Q: The target is a polyketide cyclase/dehydrase/lipid transport protein from Nitrospirillum.

Target sequence: MEWVHIALGAIGSAAVATAKVVEQQQKPCTVTRSTIMIPNDKERVWALLNDYPNQGDWRHFAMVKPTTAADGQTIWRLDTGVRTQGFFRVRRREAFTVASCKRYRLVHRMLAPVQGERSFILDEQQGHGRIVRLTLTWTGALYHRKRLILESDRLIRDLTSHFHRAR

Starting nanobody, numbered sequentially along its chain: QVQLVESGGGLVQAGGSLRLSCAASGFIVSQRLMHWYRQAPGKEREWVAAITAGTGITHYADSVKGRFTISRDNAKNTVYLQMNSLKPEDTAVYYCNVYYRFPGRPGEYYWGQGTQVTVSA

A: All structures and binding changes here are computational predictions, not measurements.

Q: What happens with T52F in CDR2 and Y109F in CDR3?

A: This variant is expected to be a much weaker binder than the start, which remains the working design. The binder's Tyr109 hydrogen-bonds to the target's Arg44 and His162 and rests against His162, Arg165 and Ala166, while its Thr52 only grazes the target's Ala47 and Asp51. The variant cannot be placed reliably on the target. Losing the tyrosine hydroxyl or adding bulk at position 52 could be responsible.

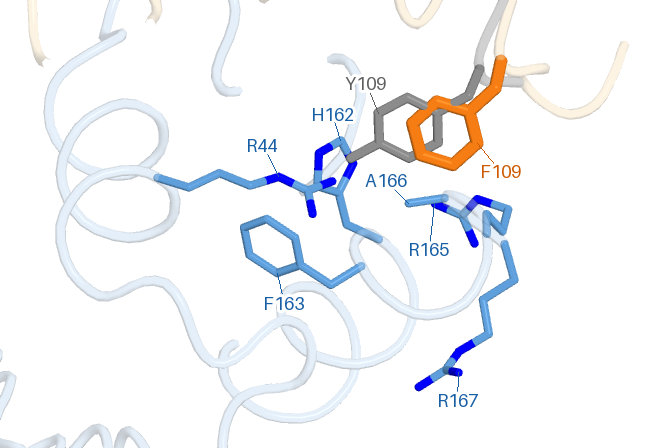
Y109F laid onto the earlier design's pose, with the old side chain gray, the new one orange and target residues including Arg44, His162 and Arg165 blue. Throughout, dashed lines are the polar contacts of just the one model drawn; the discussion ignores those that don't recur across predictions.

Q: What about L33S, in CDR1?

A: A far weaker binder is expected, so leucine stays. It lies against the target's Ala47, Leu48 and Asp51, and with serine no dependable complex emerges. A small polar side chain probably cannot cover this partly hydrophobic patch.

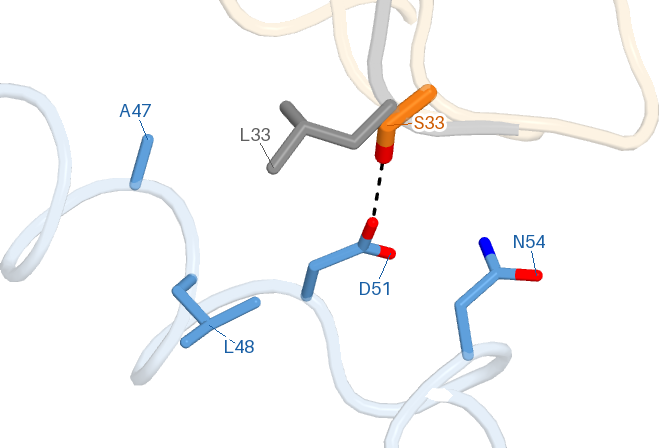
L33S beside target residues Ala47, Leu48, Asp51 and Asn54.

Q: How does A50E, in CDR2, fare?

A: It is expected to be a much weaker binder and is dropped. The binder's Ala50 just brushes the target's helical Ala47. The variant's position is uncertain, but a longer, charged side chain may lack both room and access to water there.

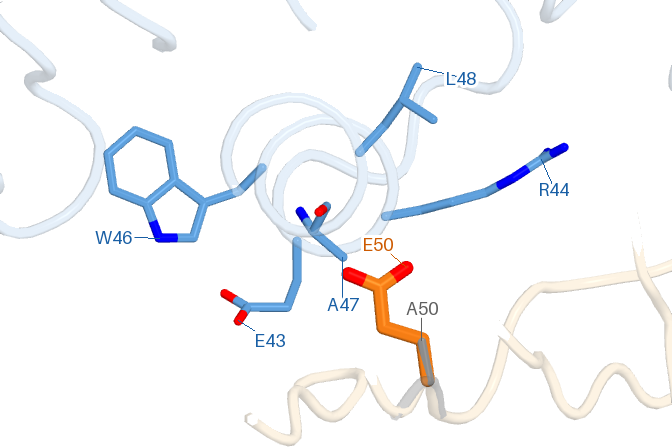
A50E laid onto the earlier design's pose, near target residues Glu43, Arg44 and Ala47.

Q: And I57N, also in CDR2?

A: This one is expected to be a stronger binder and becomes the working design. Neither isoleucine nor asparagine keeps a lasting contact with the target, so the contacts do not explain the gain.

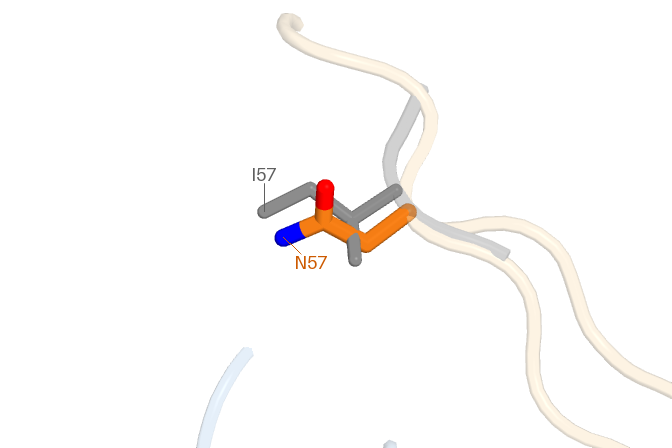
I57N, with no target residue close enough to be drawn.

Q: What comes of A53M in CDR2 with R101Y in CDR3?

A: The expectation is a far weaker binder, and neither mutation is kept. The binder's Arg101 lies along the target's Asp57, forms a salt bridge with it and hydrogen-bonds to the backbone of Phe61. The binder's Ala53 skims the target's Asp51, Pro53 and Asn54. Tyrosine cannot form that salt bridge, but with paired mutations and no trustworthy structure, the cause is unsettled.

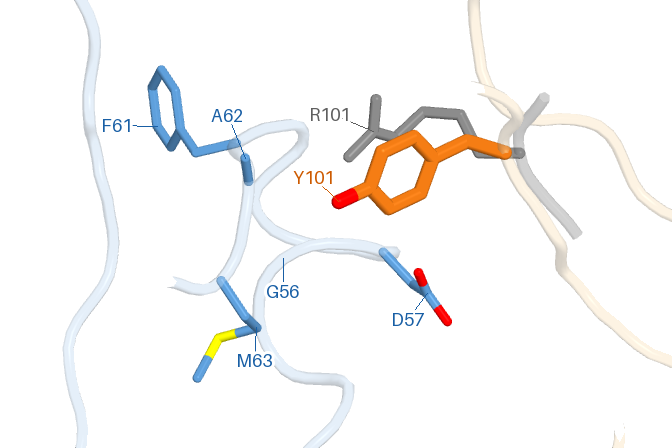
R101Y among target residues including Asp57, Phe61 and Ala62.

Q: What does H35Q do in CDR1?

A: It is expected to make a weaker binder, so histidine stays. Either residue only just reaches the target's Arg44. Elsewhere, the binder's Leu33 loses its packing against the target's Ala47, and the binder's Tyr109 loses its hydrogen bond to the target's His162 backbone. Histidine may therefore help position other interface residues.

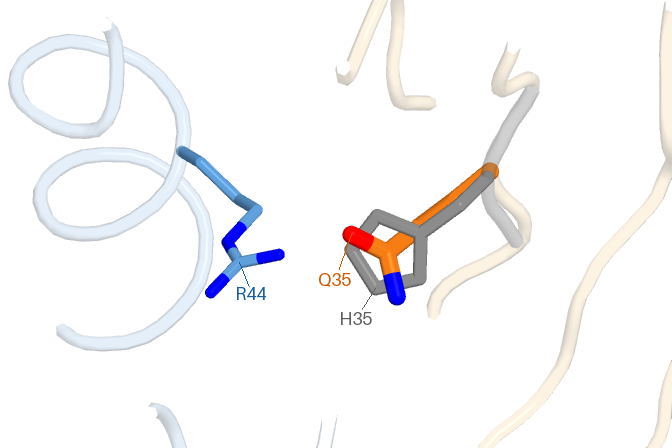
H35Q next to the target's Arg44.

Q: How about R101L and G107E together in CDR3?

A: A much weaker binder is expected, and the working design stands. Leucine gives up arginine's hold on the target's Asp57 and Phe61, and glutamate loses glycine's backbone hydrogen bond to the target's Arg165. Neither new residue engages the target steadily. The binder's Tyr99 gains a hydrogen bond to the Asp57 backbone, and its Glu108 a salt bridge with Arg165, but these apparently fail to compensate.

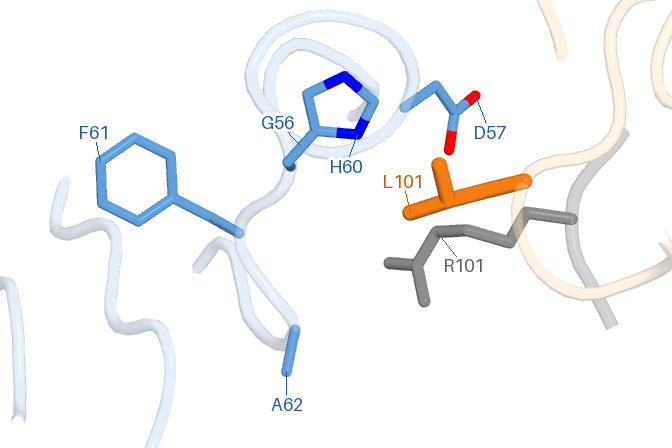
R101L with target residues including Asp57, His60 and Phe61.

Q: What is the effect of Y99K, in the same loop?

A: The variant is expected to be a far weaker binder and is set aside. The binder's Tyr99 sits against the target's Asp57 and His162 and hydrogen-bonds to Arg165. Lysine still meets Asp57 and bonds to its backbone, but leaves His162 and brings a positive charge near Arg165. The backbone bond from the binder's Gly107 to Arg165 also disappears. Repulsion and lost ring packing are plausible causes.

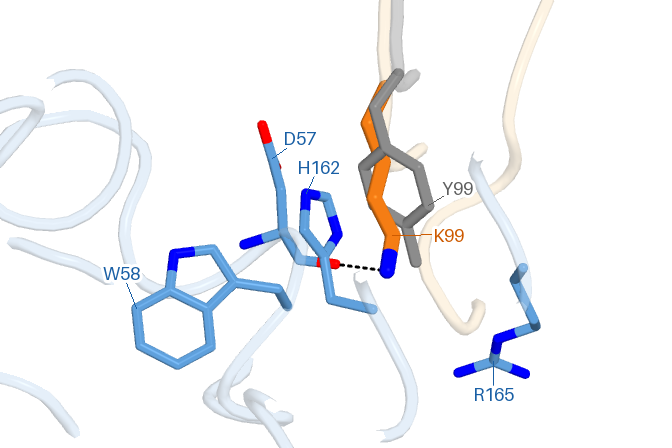
Y99K with target residues Asp57, Trp58, His162 and Arg165.

Q: And A53R combined with Y109W?

A: That pair is expected to give a much weaker binder and is not carried forward. No reliable binding arrangement emerges. Tryptophan might upset tyrosine's fit against the target's His162, Arg165 and Ala166, or arginine might be unsuited to the spot beside the target's Asp51 and Pro53. Their effects cannot be separated.

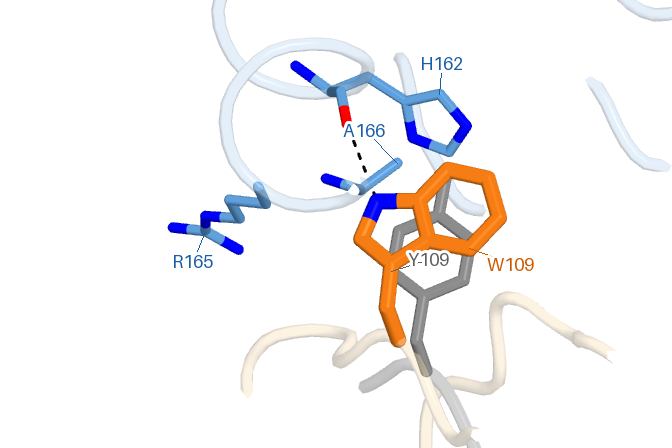
Y109W near target residues His162, Arg165 and Ala166.

Q: What about A50M and H59Y, both in CDR2?

A: The result is expected to be a far weaker binder, so both are discarded. The binder's His59 hydrogen-bonds to the target's Glu43 and lies against Glu43 and Ala47, and its Ala50 is also close to Ala47. Larger side chains could crowd this helix, though the variant's placement is too uncertain to tell.

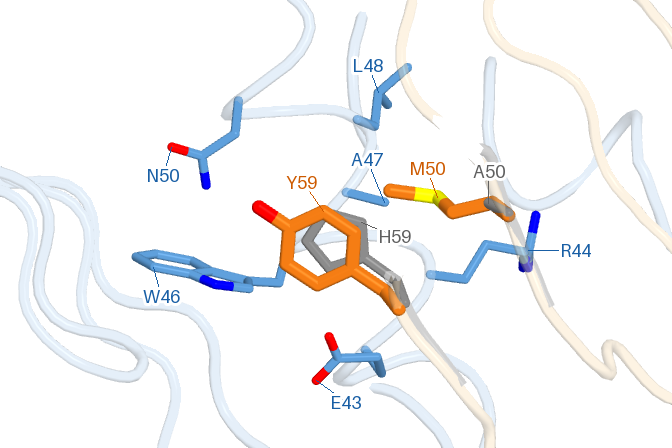
H59Y and A50M laid onto the earlier design's pose, near target residues including Glu43 and Ala47.

Q: What does R101Y do alone?

A: It is expected to yield a weaker binder, so arginine stays. Tyrosine rests against the target's Asp57 and His60 and hydrogen-bonds to the His60 backbone. However, the Asp57 salt bridge and Phe61 backbone bond are gone, as is the bond between the binder's Gly107 and the target's Arg165. Ring packing seems a poor substitute for charge pairing here. The loss is milder than with A53M included, suggesting that methionine adds harm in that pair.

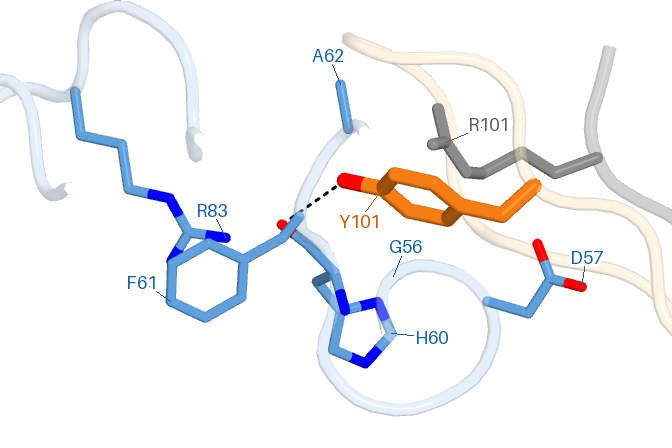
R101Y beside target residues including Asp57, His60 and Phe61.

Q: And Y109L alone?

A: A much weaker binder is expected, and tyrosine is retained. The leucine variant has no well-defined position on the target. Its side chain cannot hydrogen-bond to the target's His162 and has no flat ring to lay across His162, Arg165 and Ala166. Either loss could matter.

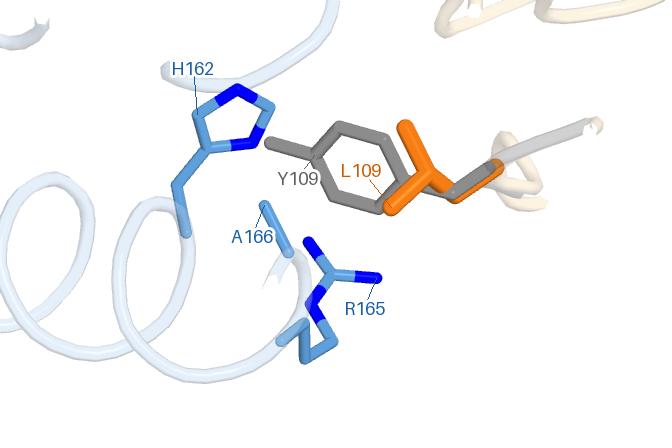
Y109L laid onto the earlier design's pose, with target residues His162, Arg165 and Ala166.

Q: How does Q31K, in CDR1, turn out?

A: It is expected to be a stronger binder, so Q31K joins I57N in the working design. Both residues hydrogen-bond through their backbone to the target's Asn54, which leaves the gain unexplained. Longer-range attraction to the target's Asp51 and Asp57 is only a possibility.

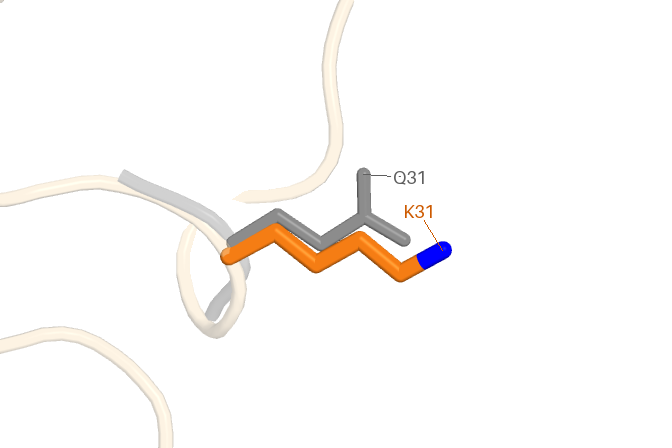
Q31K, with no target residue near enough to be drawn.

Q: What happens with Y99F and Y100V in CDR3?

A: This variant is expected to be about as strong a binder as the working design, and is not adopted. Phenylalanine keeps the packing against the target's Asp57 and His162 but loses the hydrogen bond to Arg165. The binder's position 100 makes no persistent contact either way, while its Arg101 gains a hydrogen bond to the target's Gly56 backbone. The hydroxyl at position 99 looks dispensable, although the mutations could offset each other.

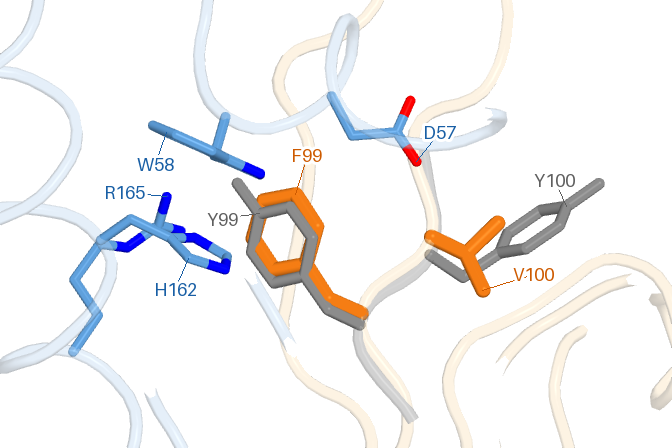
Y99F and Y100V with target residues Asp57, Trp58, His162 and Arg165.

Q: And Y99F paired with A53Y?

A: Together they are expected to make a stronger binder, and both are kept. Where alanine merely grazes the target's Asp51 and Asn54, the binder's Tyr53 settles against Asp51 and Pro53. The binder's Phe99 gives up the bond to the target's Arg165 but reaches Trp58 as well as Asp57 and His162. The binder's Arg101 adds hydrogen bonds to the target's backbone at Gly56 and Ala62. Aromatic rings often pack well against proline, making A53Y a plausible contributor, but neither mutation is tested alone.

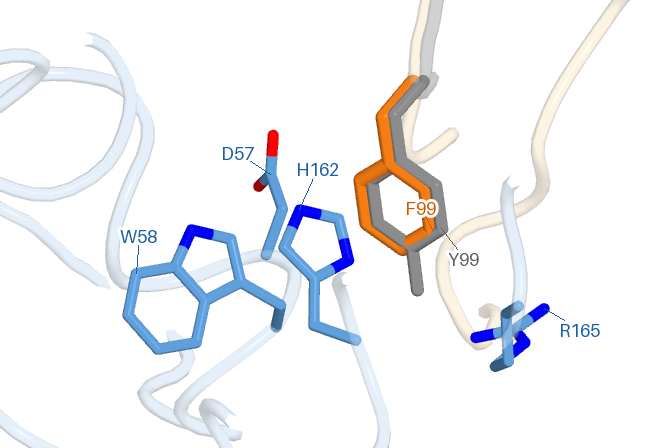
Y99F among target residues Asp57, Trp58, His162 and Arg165.

Q: Which design is best overall?

A: The one carrying Q31K, A53Y, I57N and Y99F. It is expected to be a much stronger binder than the start, and its interface is predicted with confidence.

Final sequence: QVQLVESGGGLVQAGGSLRLSCAASGFIVSKRLMHWYRQAPGKEREWVAAITYGTGNTHYADSVKGRFTISRDNAKNTVYLQMNSLKPEDTAVYYCNVFYRFPGRPGEYYWGQGTQVTVSA

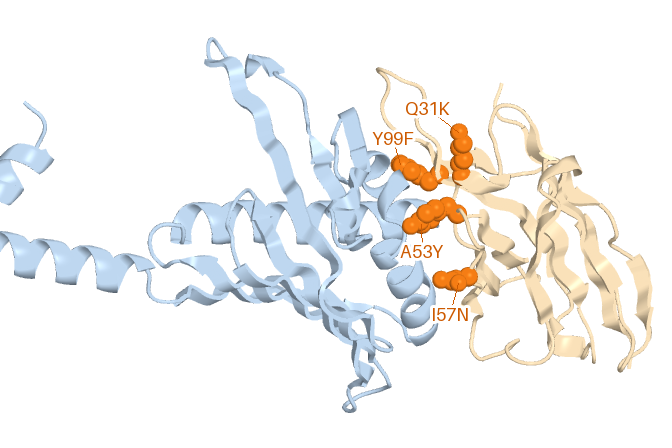
The whole final complex, with the target pale blue, the binder pale orange and side chains that differ from the start as orange spheres.

Q: What does this target want from a binder?

A: In CDR3, the predictions favor arginine at 101 to pair with the target's Asp57 and bond to nearby backbone. They also favor an aromatic ring at 99 against the target's Asp57, Trp58 and His162, and tyrosine at 109 against its His162, Arg165 and Ala166.

Elsewhere, they favor the binder's hydrophobic Leu33 over the target's Ala47 and Leu48, with histidine retained at 35. The binder's Tyr37, Trp47 and His59 engage the target's helix around Glu43 and Arg44, and the binder's Arg32 also pairs with Asp57. Lysine at 31 and asparagine at 57 help for reasons the contacts do not reveal. Tyrosine at 53 is favored alongside Phe99, so size alone cannot explain the poor showing of the pairs with methionine or arginine there.

The predictions argue against serine at 33, glutamate at 50, a positive charge at 99 beside the target's Arg165, and replacing the binder's Arg101 or Tyr109.